# Minibinder design against an Actinokineospora N-acetylglutamate synthase

The target is a GNAT-family N-acetylglutamate synthase from Actinokineospora.

Target sequence: MQVRRARPGDGKGMAAVHVAAWRAAYVGIMTDDRLAGLSERTFAQRWESLVTSPGEARTFVAETDGRITGIATAGPPRHQVRAGELHMLNVHPDAWGTGTGSALLTRCVDELTLLGYDSAYLWVAEANHRAITFYTHHGWTPDGETMDDHRESPPLREHRYVRDL

Starting 75-residue binder: DLFDRFMDKLKEALAEGFERYYIKFEPIPNGRLWVTVFLRKNGVRLEVKSGRPLTPDEHKEFVDYLREWTFFYRN

The target's site combines aromatic and nonpolar residues (Trp22, Tyr26, Trp47, Leu50, Met88, Tyr135), the helical Arg34 and Arg46, and two polar loops, Pro76 to Gln80 and His150 to Glu152. The binder meets it with its strands, its second helix and its C-terminal tail.

All structures and changes in binding described here are computed, and none has been checked by measurement. Each step makes substitutions in the current lead, the best binder so far.

1. R20H and R67L replace two arginines: Arg20 pairs with target Glu56, and Arg67 hydrogen-bonds to the backbone of target Arg151. The variant is predicted to bind the target worse, and the starting design remains the current lead. The variant cannot be placed reliably, so losing either interaction is only a possible cause.

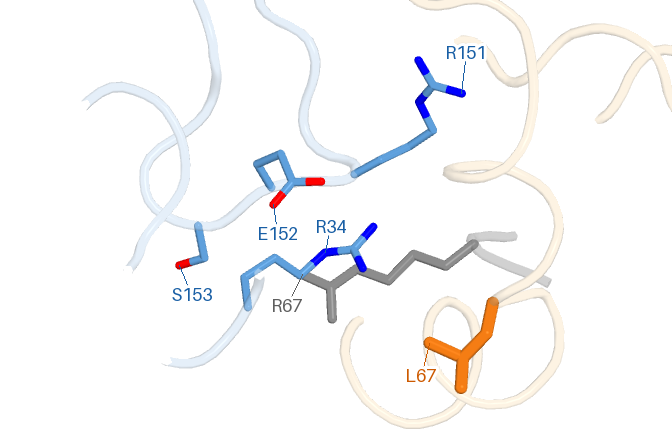
R67L, with the old side chain gray, the new one orange, and target Arg34, Arg151, Glu152 and Ser153 blue. Here and below, any dashes link polar atoms that lie close in one sampled model; the text counts only contacts that most of the models share.

2. Y21N changes a strand residue grazing target Arg78, and N75Y changes the terminal residue, which hydrogen-bonds to target Tyr135 and nearby backbone. In our computational screen, the pair is predicted to weaken binding greatly and is dropped. No dependable complex emerges; tyrosine may be too large for the asparagine's niche.

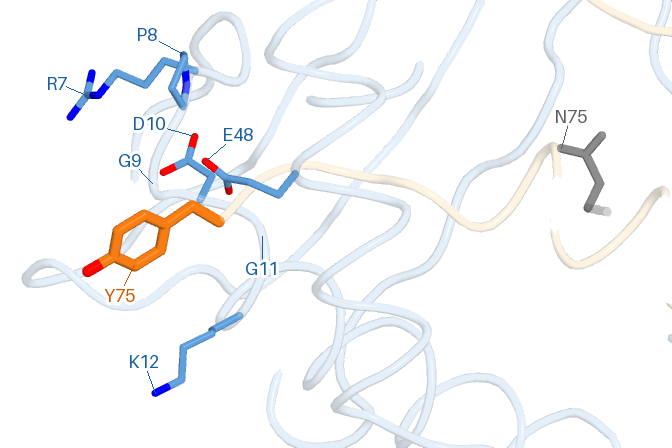
N75Y, laid onto the earlier design's pose, with target Arg7 to Lys12 and Glu48.

3. W69N removes a helix tryptophan with no lasting target contact, and F72E removes a tail ring lying against target Trp47 and Leu50. According to the prediction, they make the binder far better at holding the target, and both are kept. Glu72 meets target Trp22 and forms a salt bridge with Arg34, while binder Tyr73 gains target Thr73 and Met88. Shedding bulky rings may let the tail settle better, though neither substitution is tested alone.

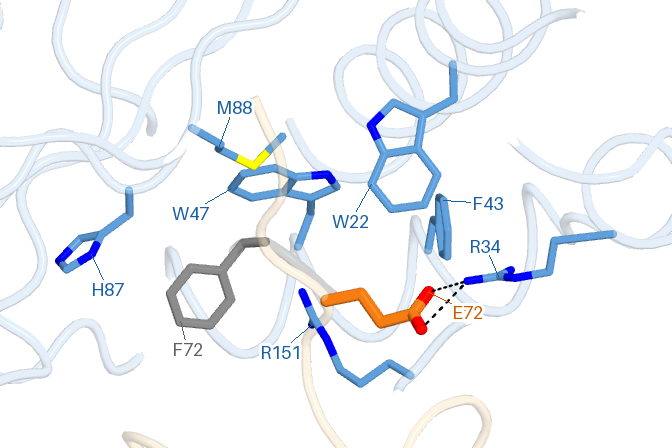
F72E among target Trp22, Arg34, Trp47 and Met88.

4. E72W replaces that glutamate, and Y73L replaces the ring touching target Thr73, His87 and Met88. This variant is expected to bind worse, so the current lead stands. Trp72 rests on target Trp22 and Arg151 without a salt bridge, and Leu73 trades target Thr73 and His87 for Trp47. Bulk or lost charge at 72 could be responsible, as could the missing ring at 73.

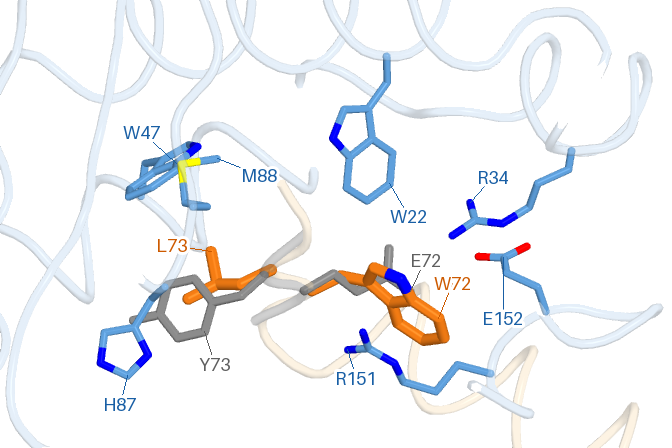
E72W and Y73L with target Trp22, Arg34, Trp47 and His87.

5. E72F and Y73F alter the same residues, removing the acid paired with target Arg34 and the hydroxyl of the ring beside target His87. The screen predicts weaker binding, and neither is kept. Phe73 retains the tyrosine's contacts and adds target Trp47 and Leu50, while Phe72 loses the salt bridge. Together with step 4, this suggests that an aromatic residue suits 72 poorly.

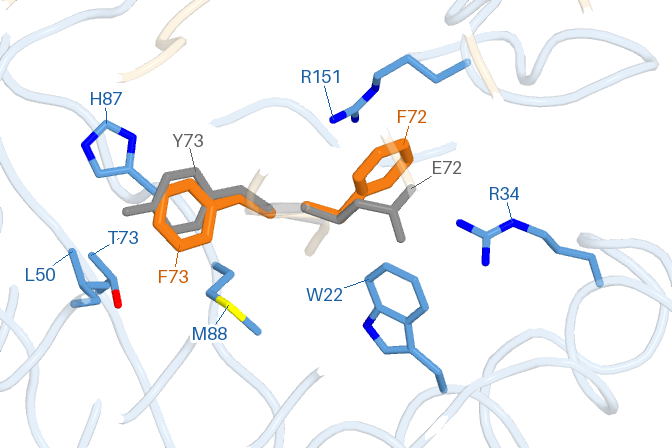
E72F and Y73F with target Trp22, Arg34, Leu50 and His87.

6. I23F enlarges a strand residue touching target Arg151, and R67A truncates the arginine that reaches target Arg34, Glu152 and the Arg151 backbone. By the prediction, the binder becomes far worse at holding the target, and both are discarded. Phe23 still touches target Arg151, but Ala67 only brushes target Thr42. The lost Glu152 salt bridge and backbone hydrogen bond are the likelier cause.

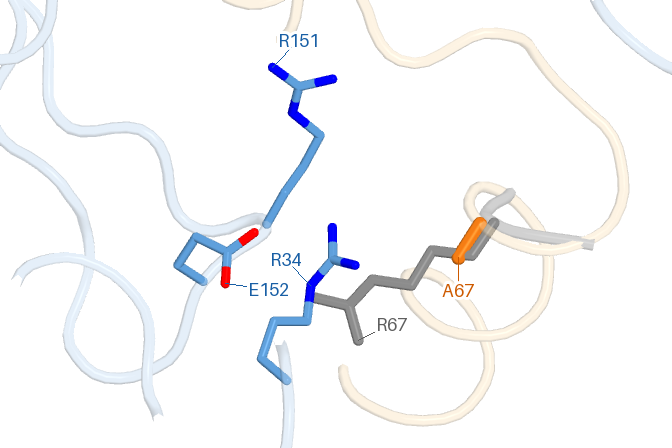
R67A beside target Arg34, Arg151 and Glu152.

7. F71I replaces a tail ring against target Arg46, Trp47 and Met88, and E72D shortens the acid paired with target Arg34. The variant is predicted to bind better and becomes the current lead. Ile71 exchanges target Met88 for Leu50, while Asp72 adds a salt bridge to target Arg151 and a backbone hydrogen bond to target His18. The smaller side chains may seat the tail more snugly.

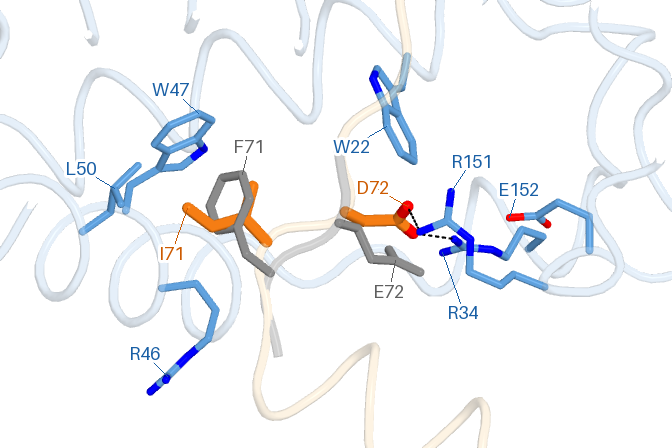
F71I and E72D with target Arg34, Trp47, Leu50 and Arg151.

8. F25D replaces a strand ring lying on target His150 and Arg151, and I71F reverses the substitution beside target Arg46, Trp47 and Leu50. In the screen, the pair is predicted to weaken binding sharply and is rejected. Asp25 loses target Arg151, Phe71 loses target Leu50, and binder His59 loses its hydrogen bond to the target's His150 backbone. Poorer packing at both positions plausibly adds up.

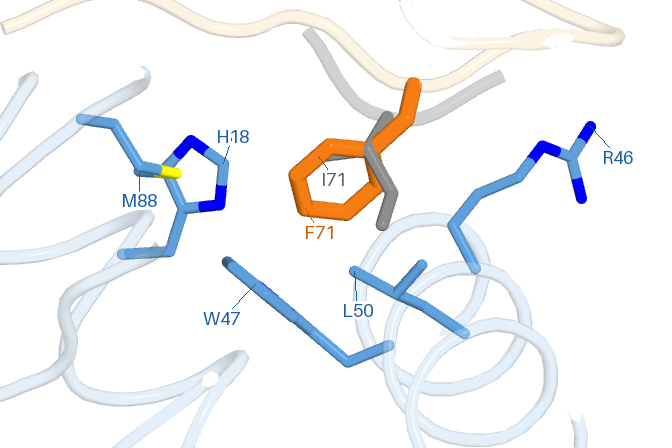
I71F among target His18, Arg46, Trp47, Leu50 and Met88.

9. R20L replaces a strand arginine now hydrogen-bonded to target His87, and F62L changes a helix residue without a regular target partner. According to the prediction, the binder is no better or worse at holding the target, so the current lead stays. Neither leucine makes a lasting contact, which suggests that the hydrogen bond is dispensable.

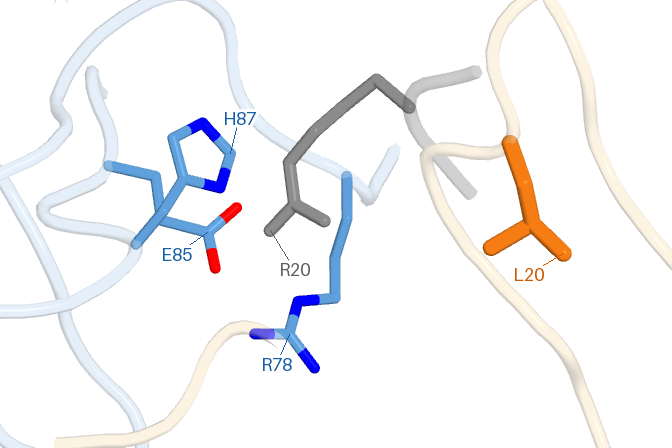
R20L near target Arg78, Glu85 and His87.

10. Y22R replaces a strand ring against target Arg78 and His79, and T70E changes a tail residue skimming target Arg46. The variant is computed to bind worse and is set aside. Binder Arg22 keeps only target His79, while Glu70 remains marginal. Repulsion from target Arg78 may explain the loss.

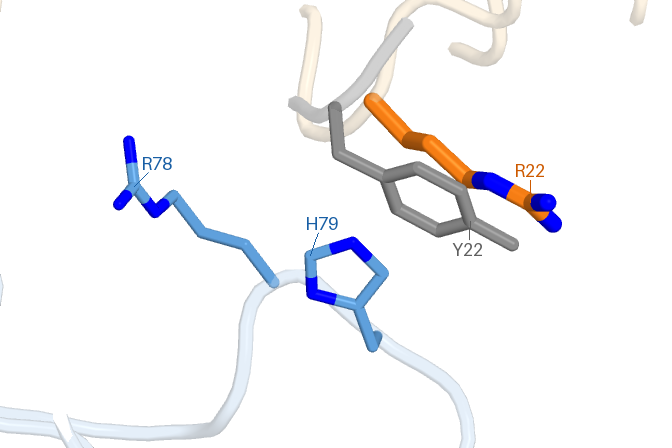
Y22R beside target Arg78 and His79.

11. F25T shrinks the ring on target His150 and Arg151, and V63N makes polar a helix residue that also touches Arg151. The screen predicts weaker binding, and neither is carried forward. Both positions lose target Arg151, and Asn63 hydrogen-bonds to the target's His150 backbone in place of binder His59. As in step 8, nonpolar cover for that arginine's long side chain appears useful.

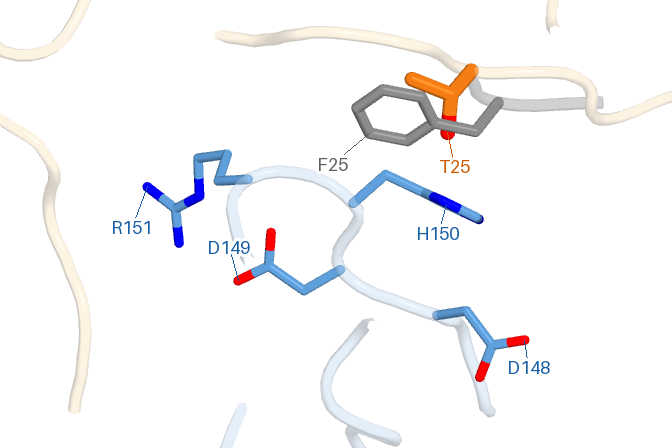
F25T with target Asp148, Asp149, His150 and Arg151.

12. R20Q, Y22Q and R67Y change residues that contact, respectively, target His87, target Arg78 and His79, and target Arg34, Arg151 and Glu152. This binder is predicted to be worse at holding the target, and the current lead stands. Gln20 loses its partner, and Gln22 keeps only target Arg78. Tyr67 hydrogen-bonds to target Arg34 and the Arg151 backbone but cannot form the Glu152 salt bridge. That loss and the missing ring at 22 may both contribute.

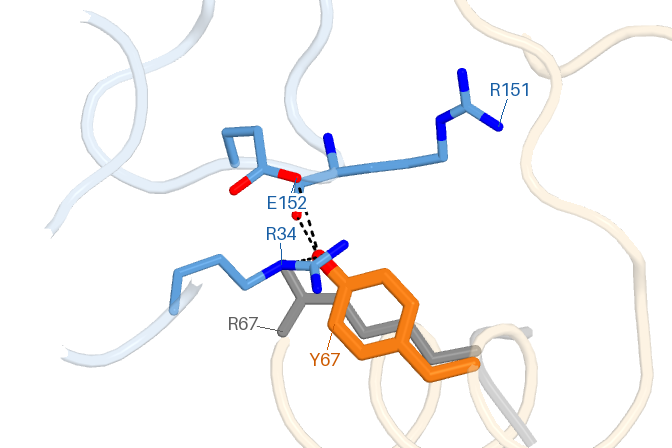
R67Y beside target Arg34, Arg151 and Glu152.

13. N42A changes a loop residue grazing target Glu56, and E68D a helix residue whose backbone bonds to target Arg46. R74F replaces a tail arginine paired with target Asp149, Glu152 and Glu158. The variant is predicted to bind far worse and is dropped. Ala42 and Asp68 make little contact, while Phe74 packs broadly but leaves those acids without its countercharge, the likeliest cost.

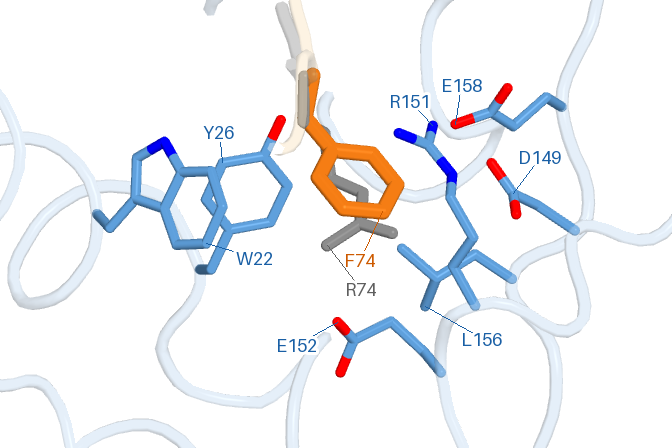
R74F among target Trp22, Asp149, Glu152 and Glu158.

14. R20L, Y21A and F25W all lie on the first strand, where Arg20 bonds to target His87, Tyr21 brushes target Arg78 and Arg151, and Phe25 covers target His150 and Arg151. In the screen, the set is predicted to strengthen binding and becomes the current lead. Leu20 grazes target Arg151, Ala21 sits against target Arg78, and Trp25 keeps both partners. Binder Leu66 gains target Arg151, though Asp72 loses its bridge to target Arg34. Given step 9, the broader ring or closer approach at 21 seems more likely to help than R20L.

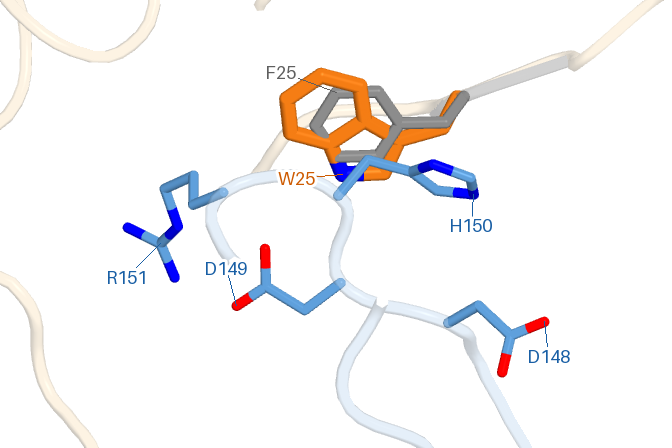
F25W with target Asp148, Asp149, His150 and Arg151.

15. R45T shortens a third-strand arginine touching target Gln80 and the Arg78 backbone, and D72V removes the acid paired with target Arg151. By the prediction, the binder holds the target about as well, and the current lead is retained. Thr45 only skims target Gln80, while Val72 lies against target Trp22 and Arg151. Compactness may matter more than charge at 72, where an acid also faces target Asp149 and Glu152.

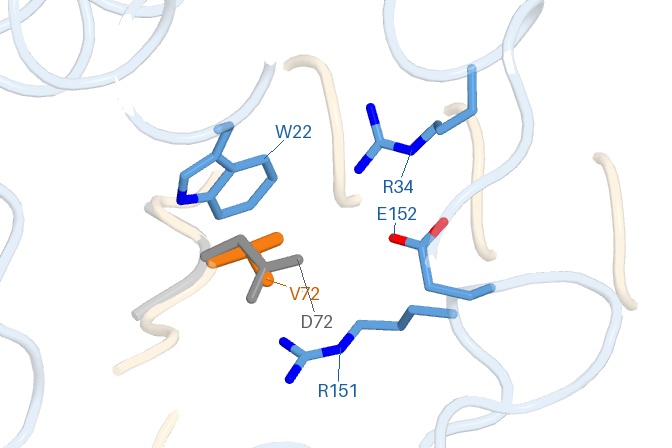
D72V among target Trp22, Arg34, Arg151 and Glu152.

16. R74K changes the arginine paired with target Asp149 and Glu152, and N75S shortens the residue bonded to target Tyr135 and the Leu89 and Trp123 backbone. The variant is expected to bind about equally and is not adopted. Lys74 keeps the salt bridge to target Asp149, and Ser75 the bonds to target Leu89 and Tyr135. A positive charge followed by a small polar residue seems sufficient.

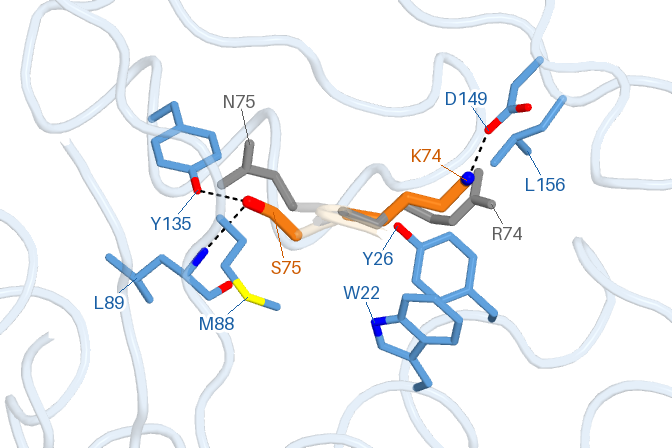
R74K and N75S with target Trp22, Leu89, Tyr135 and Asp149.

17. N42H changes the loop residue grazing target Glu56, and R45V the arginine on target Gln80 and the Arg78 backbone. The screen predicts essentially unchanged binding, and the current lead stays. His42 and Val45 only lightly touch target Glu56 and Gln80, respectively, again suggesting that binder Arg45 contributes little.

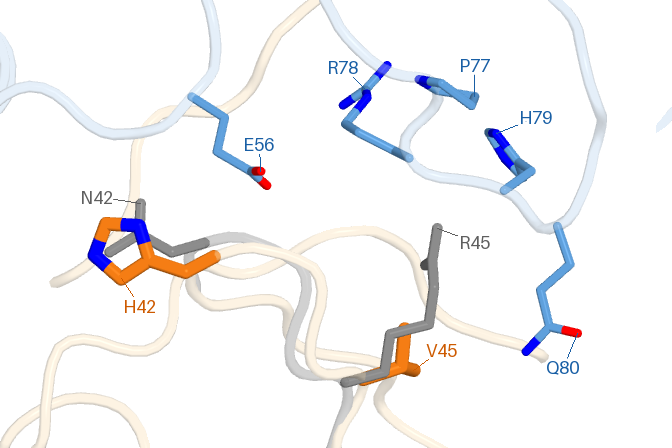
N42H and R45V near target Glu56, Arg78 and Gln80.

The best design overall comes from step 14 and is predicted to bind far better than the start. It carries R20L, Y21A, F25W, W69N, F71I and F72D.

Final sequence: DLFDRFMDKLKEALAEGFELAYIKWEPIPNGRLWVTVFLRKNGVRLEVKSGRPLTPDEHKEFVDYLRENTIDYRN

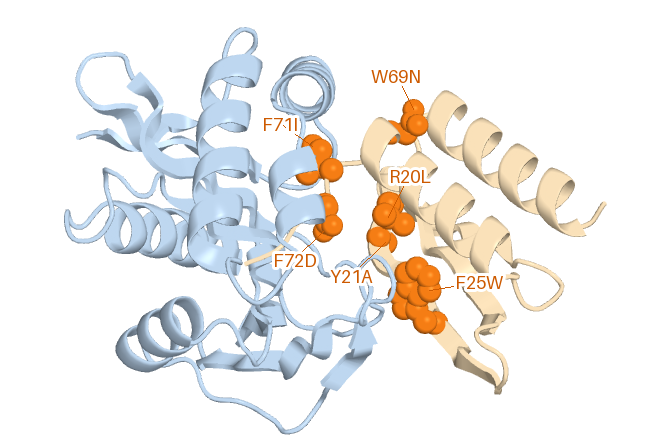
The final complex, with the target pale blue, the binder pale orange, and side chains that differ from the start as orange spheres.

The predictions favor an interface carried by the binder's tail, although substitutions come in groups and single-position preferences are inferred. The favored tail has a branched nonpolar residue at 71 against target Trp47 and Leu50, a compact residue such as aspartate or valine at 72, and a ring at 73 beside target His87 and Met88. It ends with arginine or lysine at 74 for target Asp149 and a small hydrogen-bonding residue at 75 for target Tyr135.

Outside the tail, the predictions favor enclosing target His150 to Glu152 with a large aromatic at binder position 25, a nonpolar residue at 63 and arginine at 67, while binder Tyr22 covers target Arg78 and His79. Binder positions 20, 42, 45 and 62 appear tolerant. The changes to avoid are those that accompany weaker predicted binding: bulky rings at 72 or 75, small polar residues at 25, losing the ring at 22, and removing the positive charge at 67 or 74.